The binder covers a compact patch on one face of its target, an OmpA family protein from Bacillaceae. The patch combines the exposed edge of a β-strand, a neighbouring helix with the loop that follows it, and an acidic stretch near the chain start. The structures and outcomes described here are all model-based predictions, and none has been checked by experiment.

Target sequence: MLTTDDEEIKIQLPDEILFDHDKSDLKPDAQDTLNELIQSLETLKEDTVIQINGHTDSTGDDQYNMTLSENRAKAIEAYLRQSEKVNHMQISIHGFGETRPIAPNNTEEGKAKNRRVEIVINPK

Starting binder, 89 residues: MDILKILFFLEKEFGLEVKEAFDKIKELAKKGKEGEIKLELDDGDSLTFKIEKIDPNDPDNKYDYELTIELSSKKFKNIKVIFKFNVDQ

This is the structural model for those sequences.
Amino acid sequence: MLTTDDEEIKIQLPDEILFDHDKSDLKPDAQDTLNELIQSLETLKEDTVIQINGHTDSTGDDQYNMTLSENRAKAIEAYLRQSEKVNHMQISIHGFGETRPIAPNNTEEGKAKNRRVEIVINPK
Amino acid sequence: MDILKILFFLEKEFGLEVKEAFDKIKELAKKGKEGEIKLELDDGDSLTFKIEKIDPNDPDNKYDYELTIELSSKKFKNIKVIFKFNVDQ
Repeated sequence: MLTTDDEEIKIQLPDEILFDHDKSDLKPDAQDTLNELIQSLETLKEDTVIQINGHTDSTGDDQYNMTLSENRAKAIEAYLRQSEKVNHMQISIHGFGETRPIAPNNTEEGKAKNRRVEIVINPK
Repeated sequence: MDILKILFFLEKEFGLEVKEAFDKIKELAKKGKEGEIKLELDDGDSLTFKIEKIDPNDPDNKYDYELTIELSSKKFKNIKVIFKFNVDQ
């Protein structure tokens, strides 16, 4: 809204638009979404810090989910770094598996919300 | 300004109606008010702008306001962008 270096921006992307079930390779259709994101990121200052955090729902093994979410975040990082401007930014990744839900895991709607990647710009 | 750069694709893809909604949300923030604007888009998609005051007693809070922009669409499912910011710097 109003511009400042002090704002925090978080972009939540559903896993289903980026990855097939149990996969960490980006879907072909994910490129449309990620290319739009790259264009937006390229408008930011050179000292921008980006954090890419993967998340799952509570289904399945927790260690498997930690690894899956980390590998998904890595795949997104690799894609974003194709932009020279974004590649100069400070980017870190983290897989949280099922440990950071934003909705209840006892409904399919809630699980779908938890299956996400969060891209945090200038985290505080 | 920098927040608007993140929304560049939203403005380009959805045109004047999105810009007008965003301007109304900015006006609410300047007046210290909360509000929500939902736009119905083509093919049953929707775009929601919601401005809320953040609880000043929250010990983790560094910001006065939160703007949530949620795109609900068949192509993108649910993309949500959350901005936390202060007014009047």

The target strand ran from E8 to P14, with the nonpolar side chains of I9, I11 and L13 available for packing. Strand 4 of the binder lay along it in the opposite direction, pairing backbone to backbone through K80, I82 and K84 with target Q12, K10 and E8. Between these residues, binder I79, V81 and F83 packed against L13 and I17, I11, and I9 respectively. Helix 1 of the binder crossed the target's helical side, where I6 met I9 and S40, F9 met E36, and K5 met T43. At the acidic end, binder Y63 lay against D6, E7 and E8, close to target K124.

The first mutant, K77T/Q89T, changed the loop before strand 4 and the binder's last residue. It scored below the starting design, which remained the parent. K77 had made only marginal contact with target P14 and I17, whereas T77 packed on P14 and hydrogen-bonded to E16 through both its backbone and its side chain. Position 89 had no lasting contact in either form. The contacts do not explain the loss.

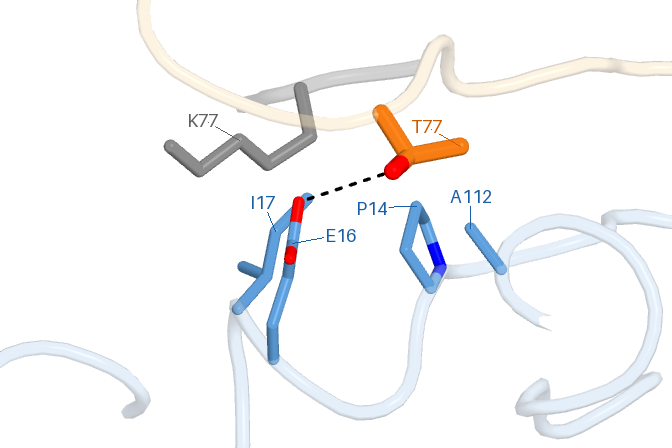
K77T, with the old side chain in gray and the new one in orange, beside target residues P14, E16, I17 and A112 in blue. In every panel, a dashed line is a polar contact in that particular model; the text goes by what most predictions agree on, which may be fewer bonds.

In the second mutant, V81Q, glutamine replaced the valine in the middle of strand 4. It was predicted to bind far more weakly than the parent, which was kept. V81 had packed on target I11; with Q81 the model gave no reliable placement of the binder. A likely reason is that a polar side chain is a poor partner for a nonpolar isoleucine.

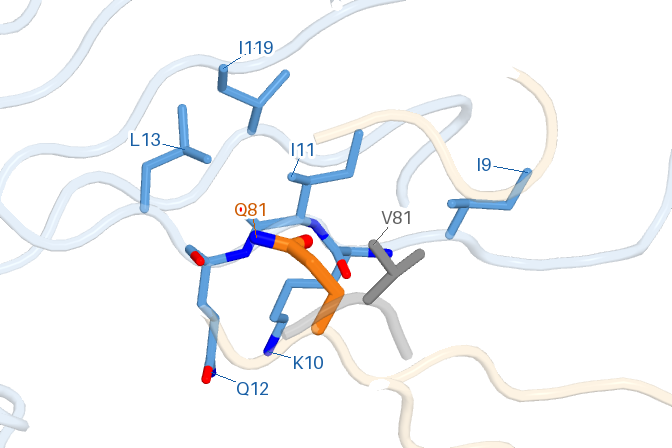
V81Q, laid onto the earlier design's pose, near target residues I9, K10, I11, Q12, L13 and I119.

K5Y/N78F put an aromatic residue on helix 1 and another at the start of strand 4. The mutant was inferior by the score, and the parent stood. Y5 kept the packing on target T43, extended it to L44, and added a side-chain hydrogen bond to the backbone of T43. F78, like N78 before it, only grazed Q12 and P14, while neighbouring I79 lost its contact with I17. That loss may have mattered, but the pair does not show which replacement was responsible.

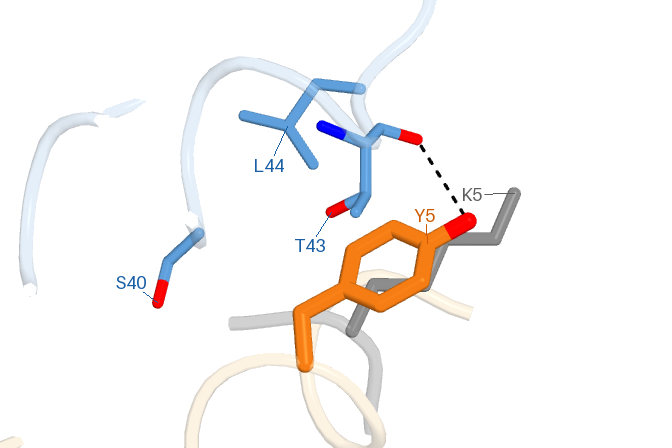
K5Y on helix 1, with target residues S40, T43 and L44.

V81M returned to the centre of strand 4 with a longer, flexible nonpolar side chain. This replacement was expected to hurt, and the parent was retained. M81 still packed on target I11, so the key contact survived. Binder K62 now sat near K124, placing two positive charges close together, which may have contributed to the lower score.

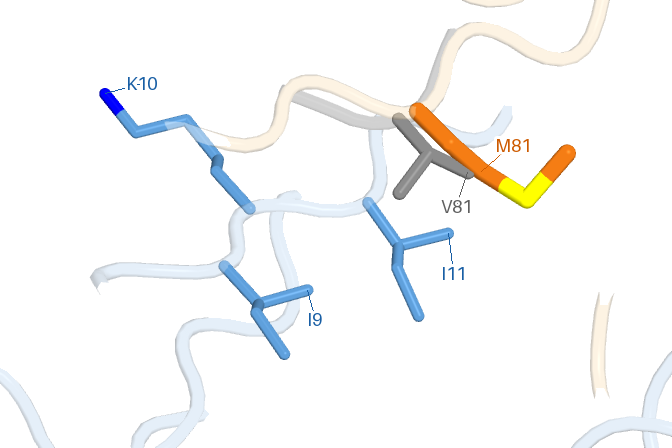
V81M on strand 4, with target residues I9, K10 and I11.

I6T/K84R trimmed a nonpolar residue on helix 1 and exchanged one basic residue for another on strand 4. The mutant scored about level with the parent and was not carried forward. T6 kept the backbone hydrogen bond to target S40 but lost the packing of I6 on I9 and S40. R84 kept the strand pairing with E8 and added a salt bridge to it, and F83 gained packing on E7. The new charge pairing may have offset the lost packing, although neither replacement was tested alone.

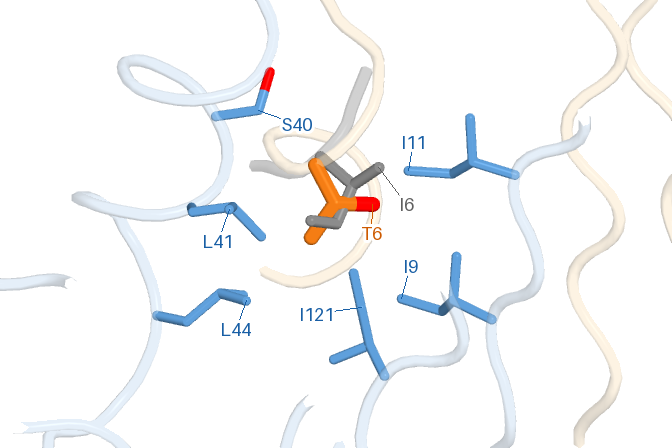
I6T on helix 1, with target residues I9, I11, S40, L41, L44 and I121.

K26Y changed a helix 2 residue that had made no lasting contact with the target. The mutant was predicted to bind more weakly, so the parent was unchanged. Y26 packed on target M1 and L2 and hydrogen-bonded through its side chain to their backbone. On contacts alone this looks like an improvement, and nothing in them accounts for the lower score.

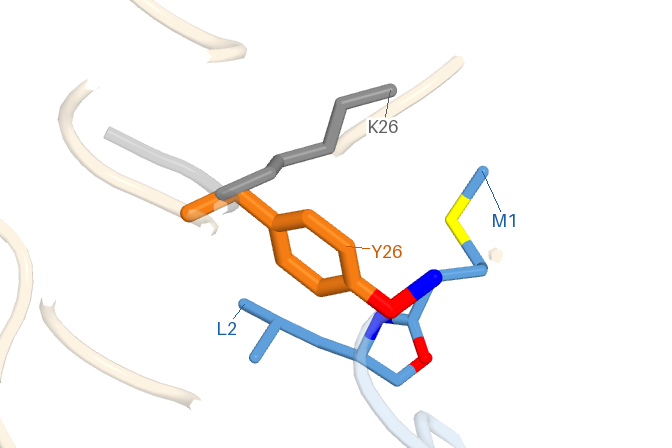
K26Y on helix 2, with target residues M1 and L2.

V81L tried leucine at the strand 4 position that faces target I11. It scored below the parent, which stayed in place. L81 packed on I11 just as V81 had, so the loss did not come from a missing contact. Leucine is larger than valine, and the extra bulk may have fitted less well there, a reading that also suits V81M.

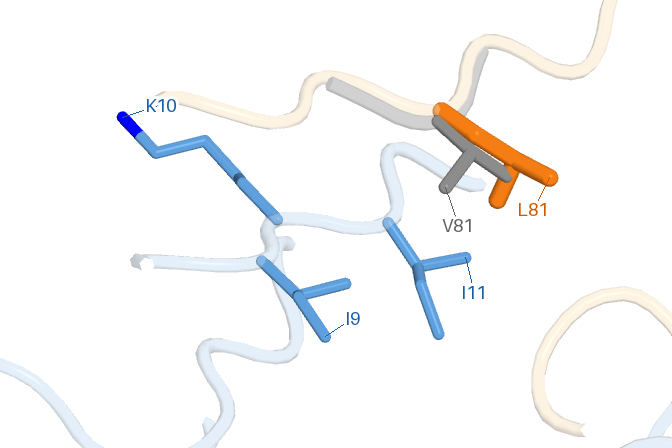
V81L on strand 4, with target residues I9, K10 and I11.

E13L replaced an acidic residue on helix 1 that had no lasting contact with the target. The mutant was superior by the score and became the new parent. L13 packed on target E36, where the earlier glutamate would have brought a second negative charge. The binder's first residues also settled closer: M1 packed on target L2, while D2 packed on L44 and made a backbone hydrogen bond to E7.

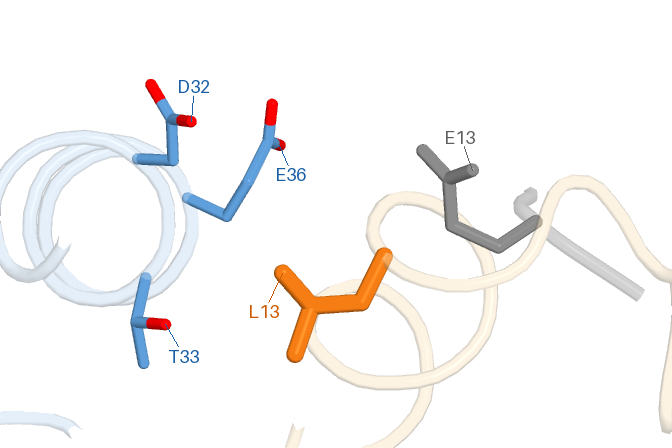
E13L, with the old binder laid onto the new pose, near target residues D32, T33 and E36.

Y63D/V81Y was built on this L13 parent, with one replacement in the loop beside the target's acidic stretch and the other at the centre of strand 4. It scored far below the parent, which was kept. Y63 had packed on D6, E7 and E8, and V81 on I11; the model could place neither new residue reliably. An aspartate beside three acidic residues should be repelled, but the pair does not separate that effect from the change at 81.

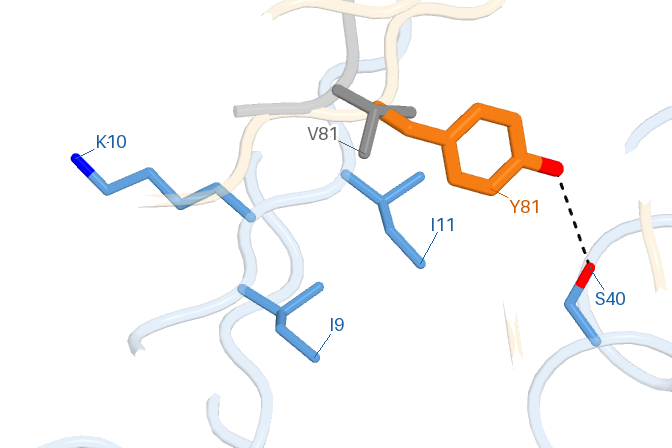
V81Y on strand 4, with target residues I9, K10, I11 and S40.

D2Q removed a negative charge from the loop at the start of the binder. The mutant scored about the same as the parent, and D2 was retained. Q2 kept the backbone hydrogen bond to target E7 and the packing on L44, gained a hydrogen bond to N122, and no longer set a like charge beside E7. Against that, F83 lost its packing on E7, which may have balanced the gain.

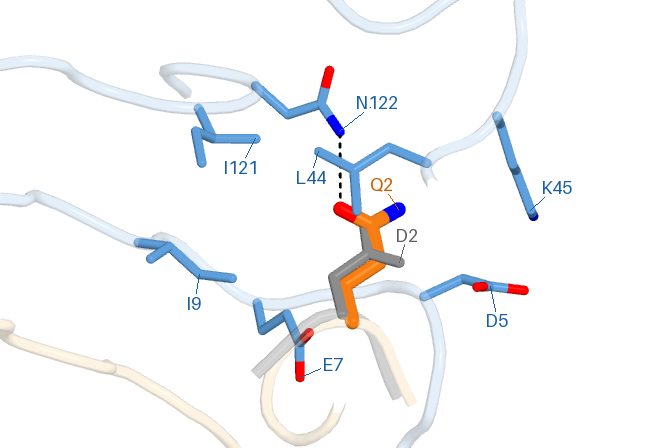
D2Q in the first loop, with target residues D5, E7, I9, L44, K45, I121 and N122.

I6T/L13I altered two nonpolar positions on helix 1. It was predicted to bind far more weakly than the parent, which was kept. In this parent I6 packed on target I9, I11 and I121; T6 reached only I9. I13 still packed on E36, as L13 had. F9 gained packing on S40, but M1 lost its contact with L2, and D2 its packing on L44. The smaller, more polar threonine probably gave up useful nonpolar contact, though the share due to L13I is unknown.

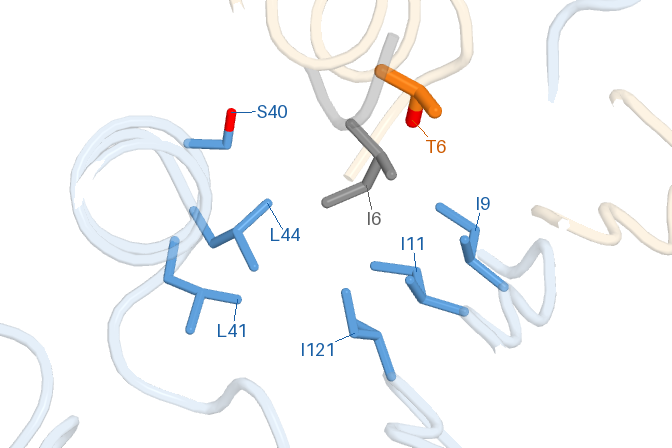
I6T on helix 1 of the L13 parent, with target residues I9, I11, S40, L41, L44 and I121.

K80Q/D88Y paired a change on strand 4 with one in the loop near the binder's end. The mutant was inferior by the score, and the parent remained. Q80 preserved the backbone pairing with target Q12 and added a side-chain hydrogen bond to it, in place of the lysine's packing. Y88 only skimmed M1, T3 and D6, and the backbone pairing that D88 had made with M1 was gone. That lost pairing may have contributed, but the pair was not separated.

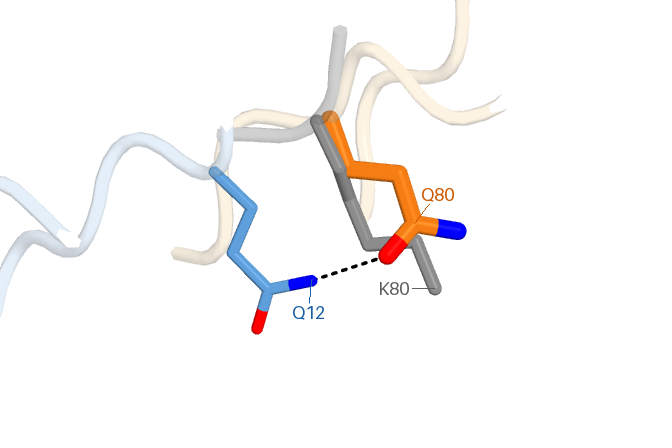
K80Q on strand 4, with target residue Q12.

F9E/K77E placed acidic residues on helix 1 and in the loop before strand 4. It scored far below the parent, which was not displaced. F9 had packed on target L13, T33, E36 and L37 and made a backbone hydrogen bond to S40; E9 made no lasting contact. E77 kept the packing on P14 and the backbone hydrogen bond to E16, but exchanged I17 for A112. Losing a large aromatic contact probably weighed heavily, with the effect of K77E unresolved.

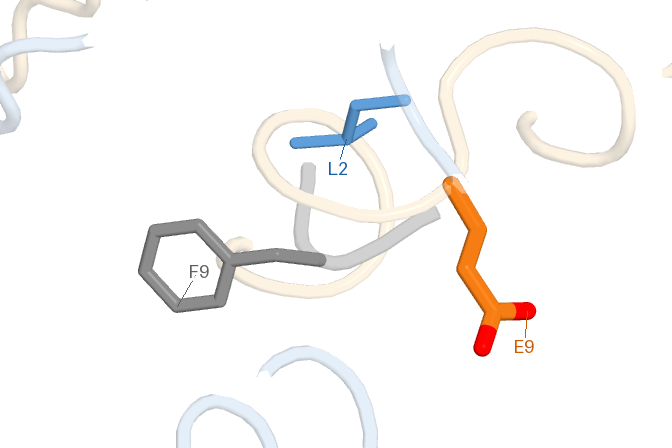
F9E, with the old binder laid onto the new pose, near target residue L2.

K5E/I82A reversed a charge on helix 1 and shortened a nonpolar side chain on strand 4. The mutant was expected to hurt binding badly, and the parent was kept. K5 had packed on target T43 and L44, with a side-chain hydrogen bond to the backbone of T43 and a backbone hydrogen bond to S40; E5 merely approached K45. A82 kept the backbone pairing with K10 but lost the packing of I82 on it. The whole pose moved, so the loss cannot be assigned to either replacement.

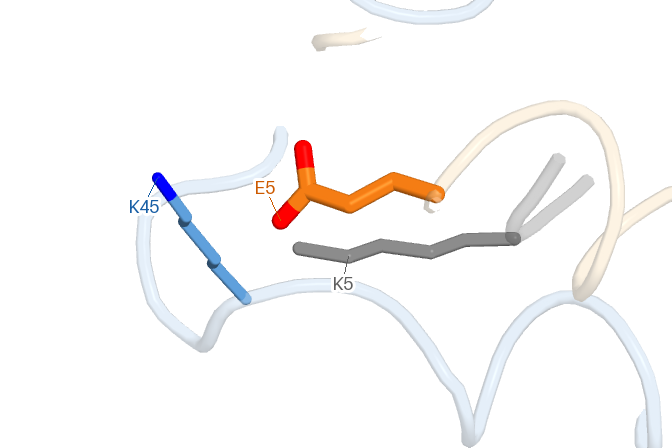
K5E, with the old binder laid onto the new pose, near target residue K45.

D2Q/K12R combined the earlier change in the first loop with a new one on helix 1. The mutant was predicted to bind more tightly and became the parent. K12 had packed on target E36. R12 packed on E36 and Q39, formed a salt bridge with E36, and hydrogen-bonded to S40 and to the backbone of E36. Q2 kept its packing on L44 but not its backbone hydrogen bond to E7. Because D2Q alone had left the same parent's score about level, the gain probably came mostly from K12R, whose arginine suits an acidic partner.

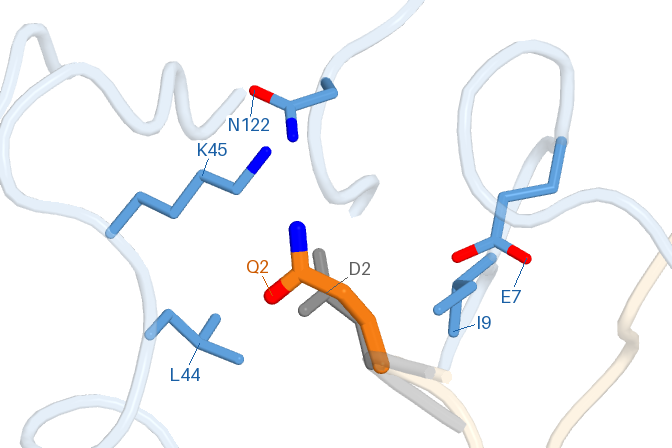
D2Q in the first loop, with target residues E7, I9, L44, K45 and N122.

F9Y/K84F was made on the parent carrying Q2, R12 and L13. It scored far below that parent, which was retained. Y9 packed on target E36 and Q39 but lost T33, L37 and the backbone hydrogen bond to S40. F84 held the backbone pairing with E8 and packed on it. Elsewhere, K5 lost its backbone hydrogen bond to S40 and I6 its packing on I11. The added polar group of tyrosine may not suit the nonpolar part of this site, though K84F could also have contributed.

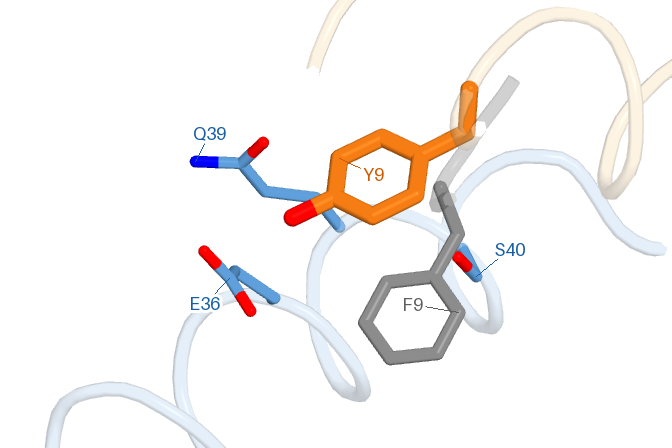
F9Y, with the old binder laid onto the new pose, near target residues E36, Q39 and S40.

M1S/F83H made the binder's first residue and a strand 4 residue more polar. The mutant scored above the parent and took its place. M1 had packed on target L2 and T4; S1 instead made a backbone hydrogen bond to D5 and a side-chain hydrogen bond to E7. H83 kept the packing of F83 on E7 and I9 and added a hydrogen bond to E7. Q2 also gained contact with K45, and I6 with L44, while K26 and F85 lost L2. Polar side chains able to hydrogen-bond to E7 plausibly helped, but the two replacements were not separated.

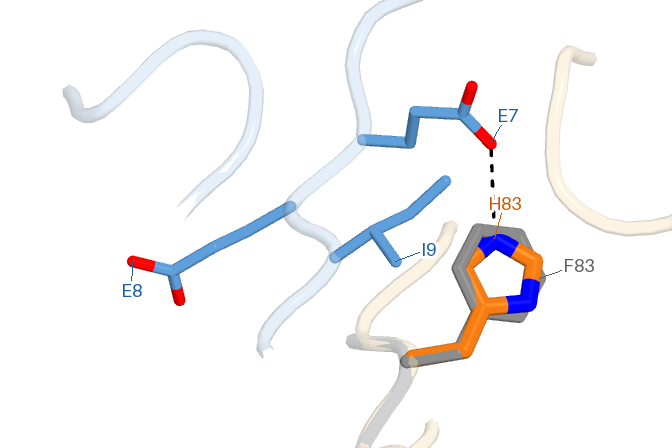
F83H on strand 4, with target residues E7, E8 and I9.

K33E/N78T changed a loop residue remote from the target and the first residue of strand 4. It scored about level with the parent and was not adopted. Position 33 had no lasting contact before or after, and T78, like N78, only brushed target Q12 and P14. I82 gained packing on Q12. With so little altered at the interface, a near-unchanged score is unsurprising.

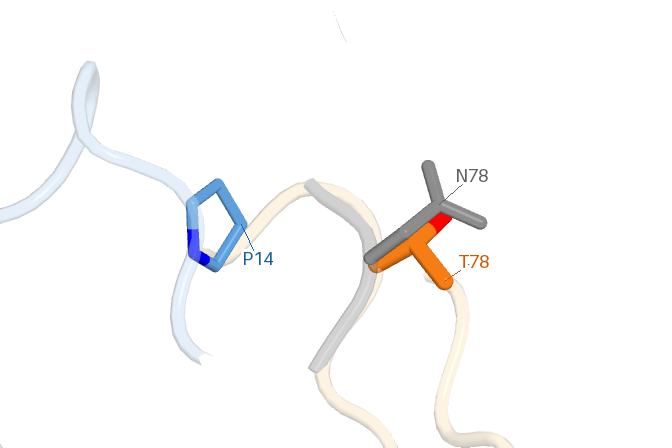
N78T at the start of strand 4, with target residue P14.

The best design overall was therefore the M1S/F83H mutant, which differed from the starting binder by M1S, D2Q, K12R, E13L and F83H. It was predicted to bind far more tightly than the start, with an interface the model placed confidently.

Final binder: SQILKILFFLERLFGLEVKEAFDKIKELAKKGKEGEIKLELDDGDSLTFKIEKIDPNDPDNKYDYELTIELSSKKFKNIKVIHKFNVDQ

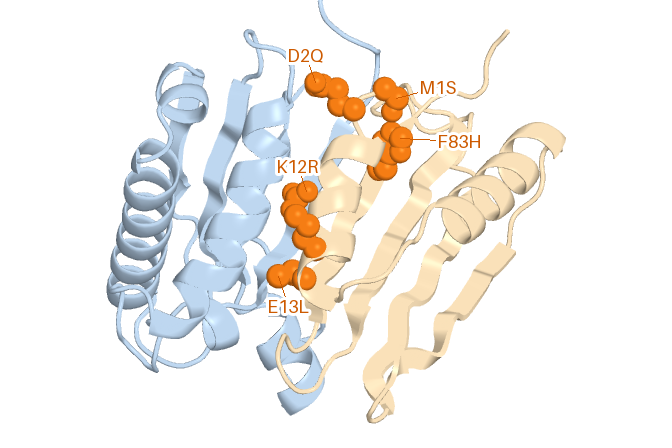
The whole final complex, with the target in pale blue, the binder in pale orange, and the side chains that differ from the start as orange spheres.

Taken together, the predictions favor a binder that fits three kinds of surface at once. Along the target strand, they favor backbone pairing through positions 80, 82 and 84, with a compact nonpolar side chain at 81 against I11. Valine was the best residue tried there: methionine and leucine kept the contact yet scored lower, and glutamine did far worse. Isoleucine at 82 is worth keeping, although its replacement by alanine was tested only alongside K5E.

On the helical side, the predictions favor phenylalanine at 9, packed among L13, T33, E36 and L37. Both replacements there scored far lower, each with a second change. Isoleucine at 6 offers nonpolar contact with I9, I11 and L44; threonine was tolerated in one pair and accompanied a large loss in another. Leucine at 13 improved the score by itself, and arginine at 12 probably did so through E36. Lysine at 5 remains the safer choice near T43, since both pairs that replaced it scored lower.

Around D5 to E8, the predictions favor side chains that are basic or can hydrogen-bond without adding negative charge. S1 and H83 arrived together in a better design, and K62 and K84 formed salt bridges with D6 and E8 in the final one. Y63 packed well here, and an acid in its place is best avoided, though that too was tested only in a pair.

Finally, added contacts are not enough. K26Y gained packing and hydrogen bonds at M1 and L2 and still scored lower, so a new contact is better treated as a proposal to test than as proof of improvement.